# A nanobody against a helical face of a Streptomyces globin

The surface covered by the nanobody was a largely helical face of a Streptomyces globin, where a nonpolar patch lay beside charged and polar side chains. All structures and binding effects described here came from computation alone, without measurement.

Target sequence: MGRTQNATEDVSADGRDSRPVDVETMRATVRRLLSASAPPEAAELETLTQLLRGHIAVLIPEVQAAADAMPEDDIPRYCALACIGEAHRKVGIDAGPGLPNQLAHARRLARVVNALVDHHESLG

Starting nanobody: DVQLVESGGGLVQAGGSLRLSCAASGFLIDDYPMYWGRQAPGKGREWVSGIHPEPGYSAYASSVKGRFTISRDNAKNTLYLQMNNLKPEDTALYYCVKVRRGSSPSPGSGDKKYYWGQGTQVTVSS

A model of the two together, with the target as the first chain:
Amino acid sequence: MGRTQNATEDVSADGRDSRPVDVETMRATVRRLLSASAPPEAAELETLTQLLRGHIAVLIPEVQAAADAMPEDDIPRYCALACIGEAHRKVGIDAGPGLPNQLAHARRLARVVNALVDHHESLG
Amino acid sequence: DVQLVESGGGLVQAGGSLRLSCAASGFLIDDYPMYWGRQAPGKGREWVSGIHPEPGYSAYASSVKGRFTISRDNAKNTLYLQMNNLKPEDTALYYCVKVRRGSSPSPGSGDKKYYWGQGTQVTVSS
């Protein structure tokens, strides 16, 4: 009957308490993939994909904590929890072979990051 | 800039159906969590339904589950609420709602987390 404590990834360089979520950096990563006039080349795409996976890993516990603080019947809470579930699913899917499939996968991750940041900023 | 224009409300007898529409401009509806909210006379605002920007997830208040369906048409940039088996207690001003990002100007009644449209009136007679 004890409370299961979620592990919180510590992103602080000094080994201190977790820093606030850097929304501006996360949104910039998303814009590079969703708003740029030209798609990234393969090496940059791989880097962006890993950045997006990192952003998702940071956002999930933050959004989960905010959702947990809301009433159980709250619609924005329910949508945020569904978004976390989708984030886990998308991170677990391998991109298909070739640059077009890798680009589509990265763009899907980017949309998940945007939605998680939206929930992070709107819940509470 | 951002606009949310609700339509499709009206007077309907109990048991009837209505489909509400929300024409969005200034953003793409498939990039945001979108919601329907309502305010009955003399009551506070309450959430009705929500839809996640990625496929597969919609949420409903328990009072409307099974009767209402949220959907969107991305080509028309339009959010919908199909309301079936309407009851007098569904009488309310219905709002389309979008999550805010940053400090962009926003019409409508405001909290700092959401844009609310002007609303469309639904009146269900017994």

Numbering ran sequentially along each chain, without an antibody numbering scheme. Every substitution was in the nanobody, and each variant was compared with the baseline, the best design up to that point.

## The nonpolar patch and the Asp118 region

With Tyr35Phe in CDR1 and Arg101Glu in CDR3, the nanobody was predicted to associate far less readily than the starting design. No reliable binding arrangement emerged. Tyr35 had rested on the globin's Ile75, Pro76 and Cys79, while Arg101 had formed a salt bridge with its Asp118, despite the like charge of Arg27 nearby. Glutamate might have repelled Asp118, but the loss of the tyrosine hydroxyl could also have mattered.

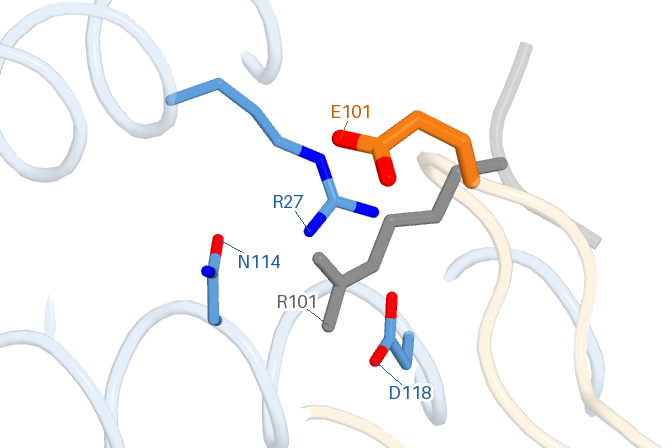
Arg101Glu, overlaid on the earlier pose near target Arg27, Asn114 and Asp118, with the old side chain gray, the new orange and target residues blue. The close-ups each come from a single predicted structure, whose polar contacts are dashed; the text goes by what most predictions agree on, which may be fewer bonds.

Gly50Ala with Tyr57Arg, both in CDR2, was likely very detrimental to binding. Gly50 had grazed the globin's Ile75 and Cys79, and Tyr57 had lain against its Ala82. The variant could not be placed with confidence; added bulk or a charge over this nonpolar patch might have been responsible.

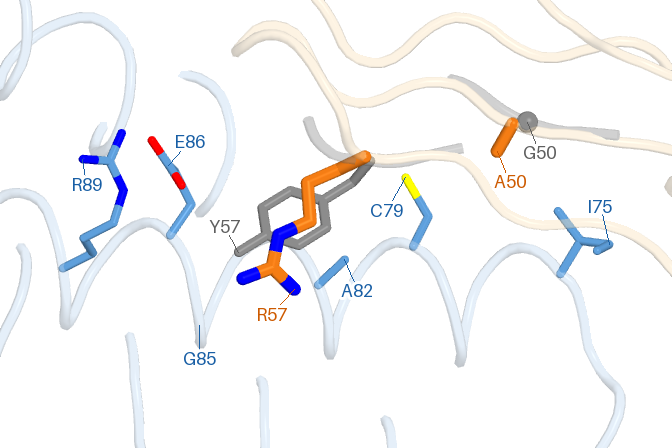
Tyr57Arg and Gly50Ala near target Ile75, Cys79, Ala82 and Glu86.

The Gly50Lys and Ile51Phe pair seemed to hurt predicted binding severely. Both CDR2 positions had only brushed the globin's Cys79, and enlarging them left no dependable model of the complex. Lysine would also have brought a charge into nonpolar surroundings.

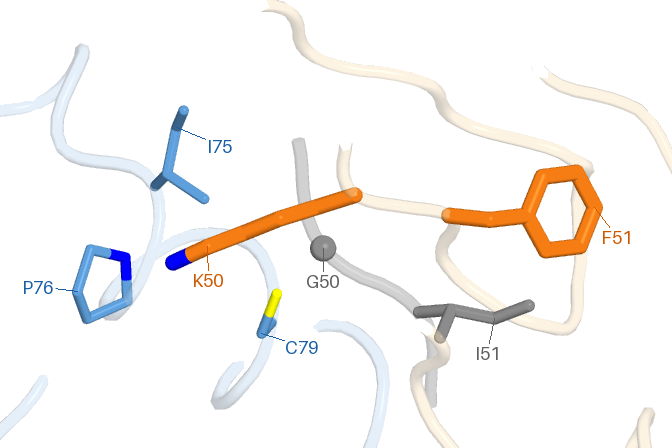
Gly50Lys and Ile51Phe beside target Ile75, Pro76 and Cys79.

The Gly50Ile variant was expected to associate far less readily than the baseline. It too lacked a credible pose, although isoleucine suited the chemistry of the globin's Ile75 and Cys79. This isolated substitution suggested that the position had little room for a side chain, or needed glycine's backbone freedom.

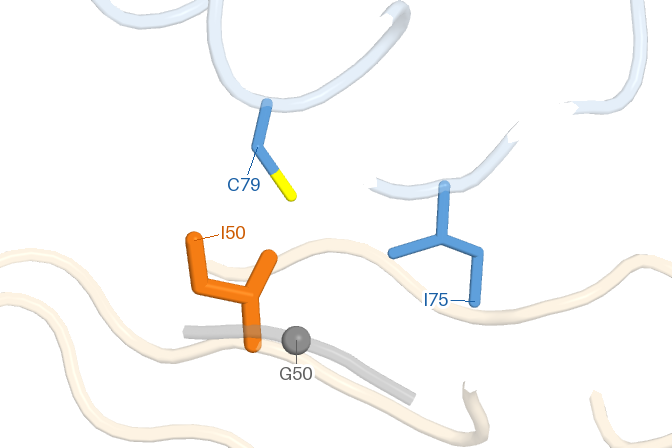
Gly50Ile beside target Ile75 and Cys79.

Ile51Val with Val99Met was likely detrimental to binding. Val51 kept the faint contact with the globin's Cys79, while Met99 in CDR3 extended valine's contact with target Asp118 to His119 and Ser122. The nanobody's Glu54 gained contact with target Lys90, but its Arg101 no longer packed against Asp118. Methionine may have crowded that arginine, although the two substitutions were not separated.

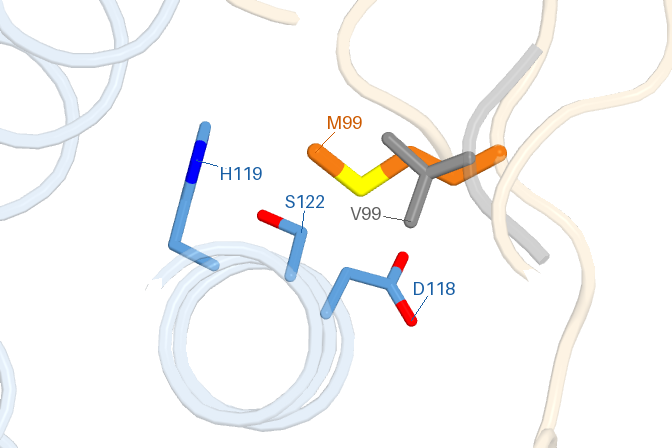
Val99Met beside target Asp118, His119 and Ser122.

## Between Cys79 and His119

The Pro33Thr change in CDR1 seemed to help predicted binding greatly, and it entered the baseline. Proline had rested on the globin's Asp118 and His119, whereas threonine touched His119 and Cys79. A small side chain with both a methyl and a hydroxyl plausibly suited this boundary between nonpolar and polar surfaces.

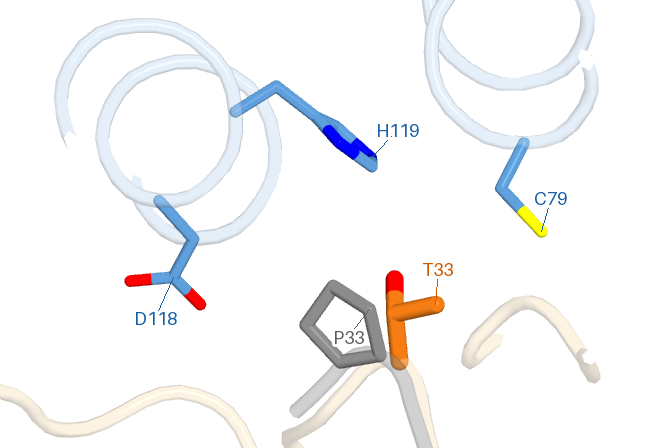
Pro33Thr among target Cys79, Asp118 and His119.

With His52Ile and Tyr57Phe in CDR2, the nanobody was predicted to associate more readily, and both were carried forward. Histidine had packed only against the globin's Cys83, but isoleucine covered Cys79, Ala82 and Cys83. Phe57 kept the contact with target Ala82 and shed one that tyrosine had by then made with Glu86. Elsewhere, the nanobody's Thr33 gained a hydrogen bond to His119, Pro53 met Ala115, and Glu54 formed a backbone hydrogen bond with Lys90. Fuller nonpolar coverage was a reasonable explanation, though neither substitution could be credited alone.

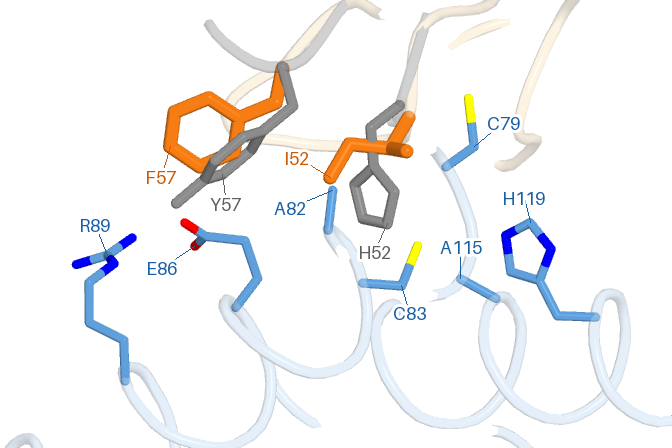
His52Ile and Tyr57Phe near target Cys79, Ala82, Cys83 and Glu86.

Gly50Val with Ile52Phe was likely very detrimental to binding. No convincing complex remained. Valine filled the apparently confined space beside the globin's Ile75 and Cys79, and phenylalanine might have been too large for isoleucine's place over Cys79, Ala82 and Cys83.

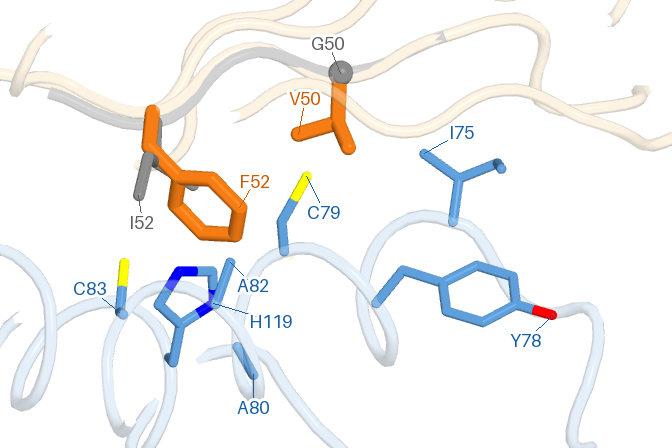
Ile52Phe and Gly50Val, overlaid on the earlier pose near target Ile75, Cys79, Ala82 and Cys83.

The Tyr35Arg and Pro55Glu pair seemed to hurt predicted binding badly. The model offered no trustworthy placement. Arginine put a charge where tyrosine had covered the globin's Ile75, Pro76 and Cys79, and glutamate introduced a like charge where the CDR2 proline had touched its Glu86. Either could have been unfavorable.

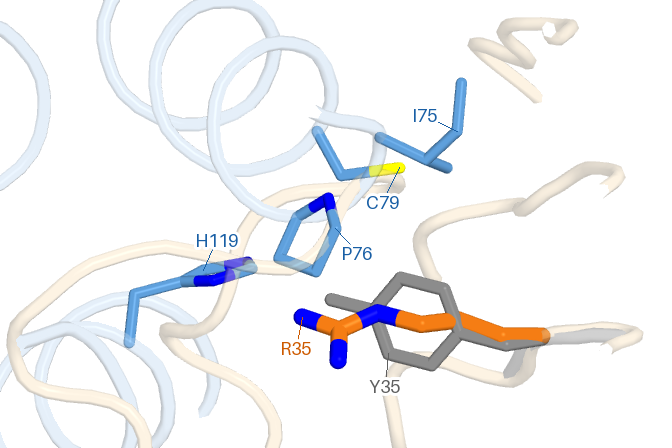
Tyr35Arg, overlaid on the earlier pose near target Ile75, Pro76 and Cys79.

## The C-terminal edge and the central contacts

The Lys113Arg variant was computed to associate about as readily as the baseline and was not retained. This CDR3 lysine had hydrogen bonded to the backbone of the globin's Ser122 and Gly124. Arginine bonded to the backbone of Glu121 instead and still lay against Ser122, suggesting that either long, basic side chain could serve.

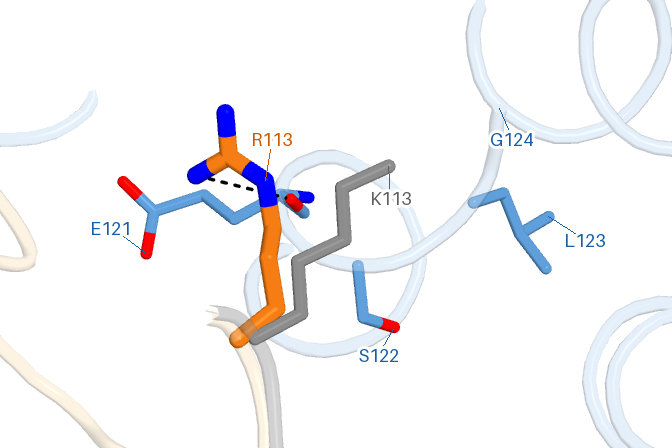
Lys113Arg beside target Glu121, Ser122 and Gly124.

Ile52Leu was likely neutral for binding, and isoleucine stayed. Leucine covered the same globin residues, Cys79, Ala82 and Cys83, although the nanobody's Glu54 lost its backbone hydrogen bond with Lys90. Aliphatic character and size appeared to matter more than branching.

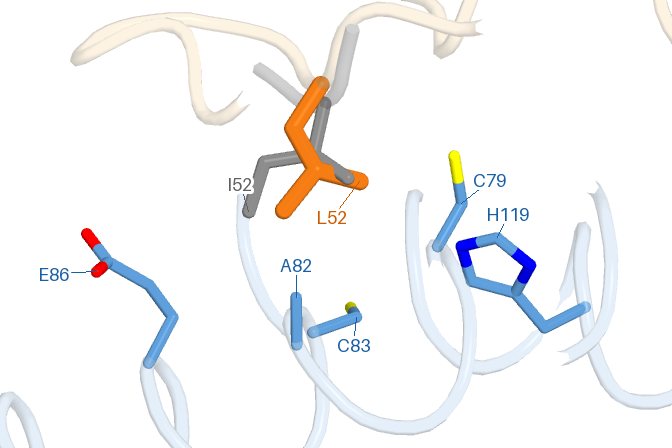
Ile52Leu against target Cys79, Ala82 and Cys83.

Together, Thr33Asn and Ile52Phe seemed to hurt predicted binding considerably. Asn33 kept the hydrogen bond to the globin's His119 but no longer packed against it or Cys79, and Phe52 reached only Ala82 and Cys83. The nanobody's Pro53 lost Ala115, and its Glu54 lost the backbone bond with Lys90. The preserved hydrogen bond apparently could not offset the poorer packing.

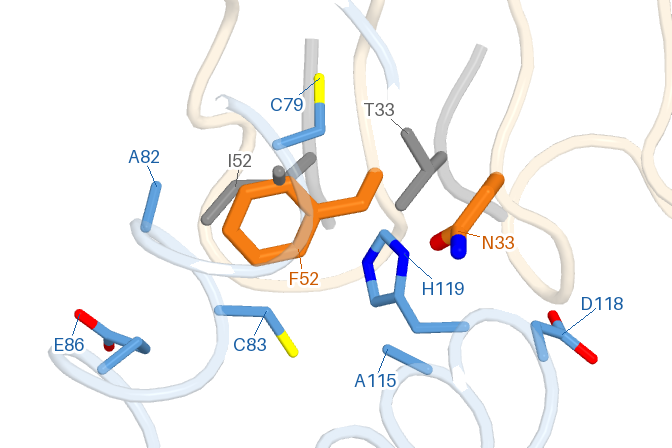
Ile52Phe and Thr33Asn near target Cys79, Ala82, Cys83 and His119.

With Tyr35Leu and Tyr114Val, the nanobody was expected to associate far less readily. Leu35 retained the globin's Pro76 but lost Ile75 and Cys79, while Val114 in CDR3 made no lasting contact where tyrosine had met target Ser122. The nanobody's Pro53 also left Ala115. Both smaller side chains probably lacked the reach of the rings they replaced.

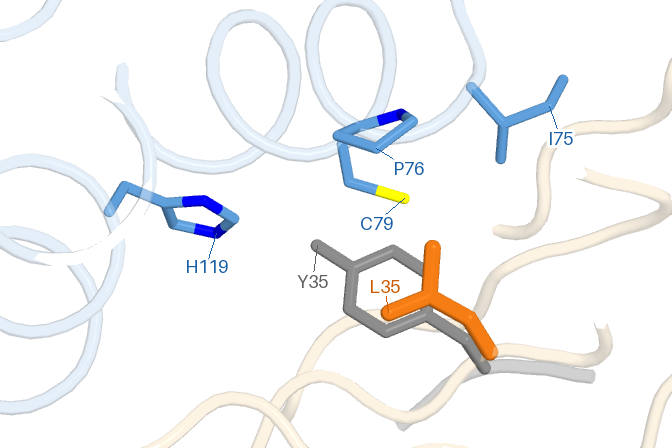
Tyr35Leu near target Ile75, Pro76 and Cys79.

## CDR3 near Asp118 and CDR2 near Glu86

Tyr35Trp with Arg101Ser was likely very detrimental to binding. Tryptophan still covered the globin's Ile75, Pro76 and Cys79, but serine gave up arginine's contacts with Arg27, Asn114 and Asp118. The nanobody's Glu54, Pro55 and Ala59 also lost interactions with Lys90, Glu86 and Ile75, respectively. The larger ring may have displaced CDR2, though its effect could not be separated from that of serine.

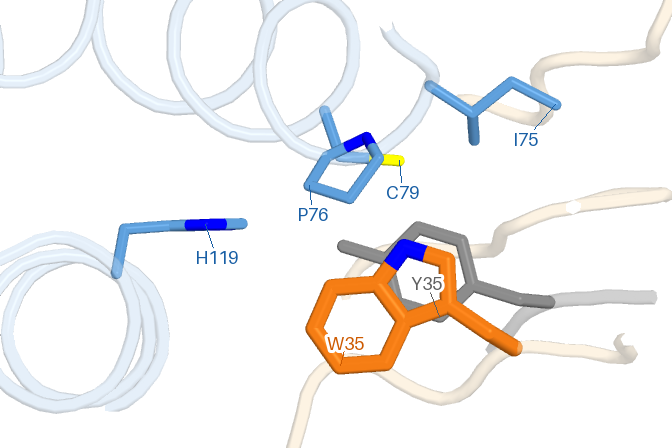
Tyr35Trp near target Ile75, Pro76 and Cys79.

The Arg101Asn change seemed to do little to predicted binding and was set aside. Asparagine lost the salt bridge to the globin's Asp118 and only skimmed Arg27, while the nanobody's Asp31 gained a backbone hydrogen bond with Asn114. That bond, and relief from repulsion by Arg27, may have compensated. Loss of the salt bridge alone was therefore an unlikely explanation for the earlier results at this position.

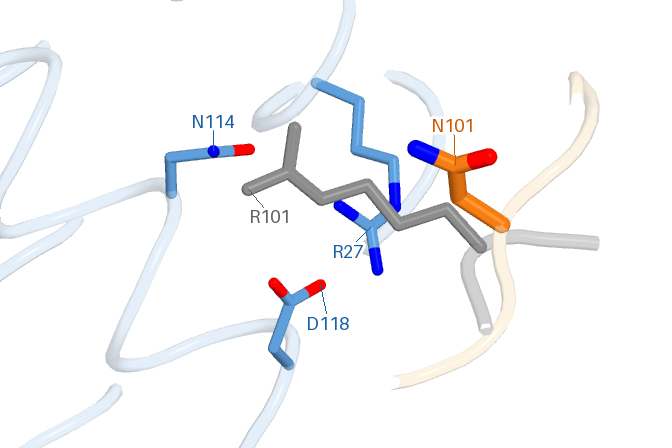
Arg101Asn near target Arg27, Asn114 and Asp118.

The Val99Thr variant was modelled to associate about as readily as the baseline, which kept valine. Threonine, similar in shape but more polar, loosened the contacts with the globin's Asp118 and Ser122. Close packing on these polar residues seemed to contribute little.

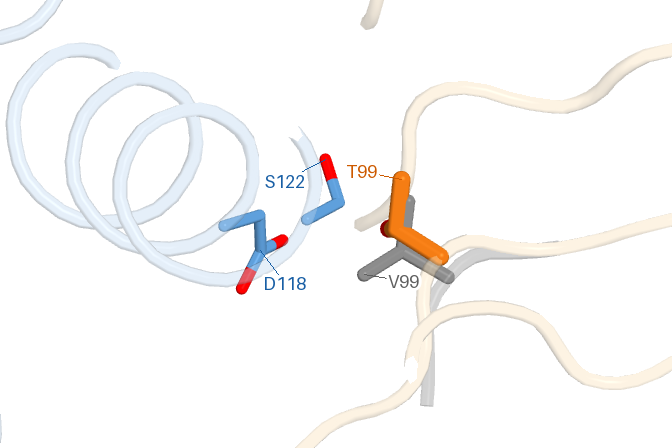
Val99Thr beside target Asp118 and Ser122.

Pro55Gly with Gly56Ser in CDR2 was likely beneficial for binding, and both were adopted. Gly55 gave up proline's contact with the globin's Glu86, but Ser56 hydrogen bonded to that residue from a position that had made no regular contact. The nanobody's Phe57 gained Tyr78, and its Asp31 exchanged a salt bridge with Arg111 for packing there and a hydrogen bond to Asn114. Its Tyr35 lost Cys79, and its Glu54 lost the backbone bond with Lys90. A more flexible loop may have let serine reach the carboxylate, but neither substitution was tested alone.

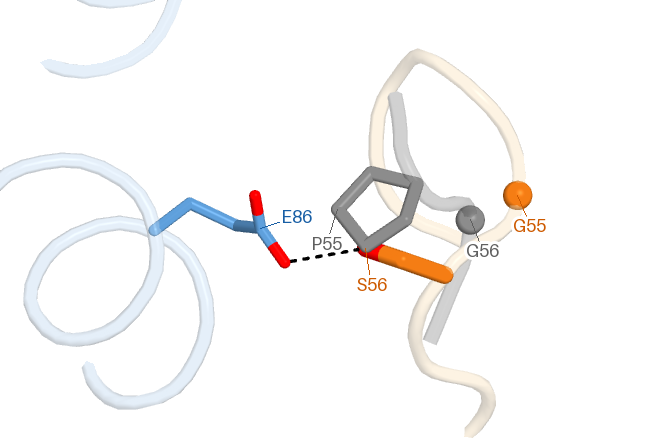
Pro55Gly and Gly56Ser near target Glu86, with the previous nanobody overlaid on the new pose.

## What the globin surface favored

The best design carried Pro33Thr, His52Ile, Pro55Gly, Gly56Ser and Tyr57Phe. It was predicted to bind far better than the starting nanobody, with a confidently modelled interface.

Final nanobody: DVQLVESGGGLVQAGGSLRLSCAASGFLIDDYTMYWGRQAPGKGREWVSGIIPEGSFSAYASSVKGRFTISRDNAKNTLYLQMNNLKPEDTALYYCVKVRRGSSPSPGSGDKKYYWGQGTQVTVSS

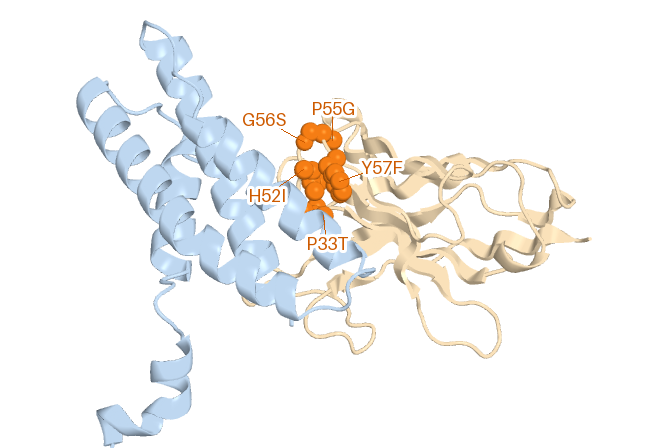
The final complex, with the target pale blue, the nanobody pale orange and the side chains that differ from the start as orange spheres.

The predictions favored close nonpolar coverage of the globin from Ile75 to Cys83. On the nanobody, this meant isoleucine or leucine at 52, aromatic residues at 35 and 57, and glycine at 50, supported by framework Trp47 and CDR2 Ala59. Threonine at 33, the clearest single gain, combined packing on target Cys79 with a hydrogen bond to His119.

Around that core, the favored design offered complementary polar groups: Ser56, following Gly55, for target Glu86; Glu54 for Lys90 and Arg111; and Asp31 for Asn114. CDR3 was more tolerant, accepting valine or threonine at 99, arginine or asparagine at 101, and lysine or arginine at 113.

The predictions argued most directly against a side chain at 50. From paired substitutions only, they also cautioned against replacing Tyr35 or Tyr114, placing phenylalanine at 52 or methionine at 99, introducing charges over the nonpolar patch, and adding acidic residues at 55 or 101, beside the globin's Glu86 and Asp118.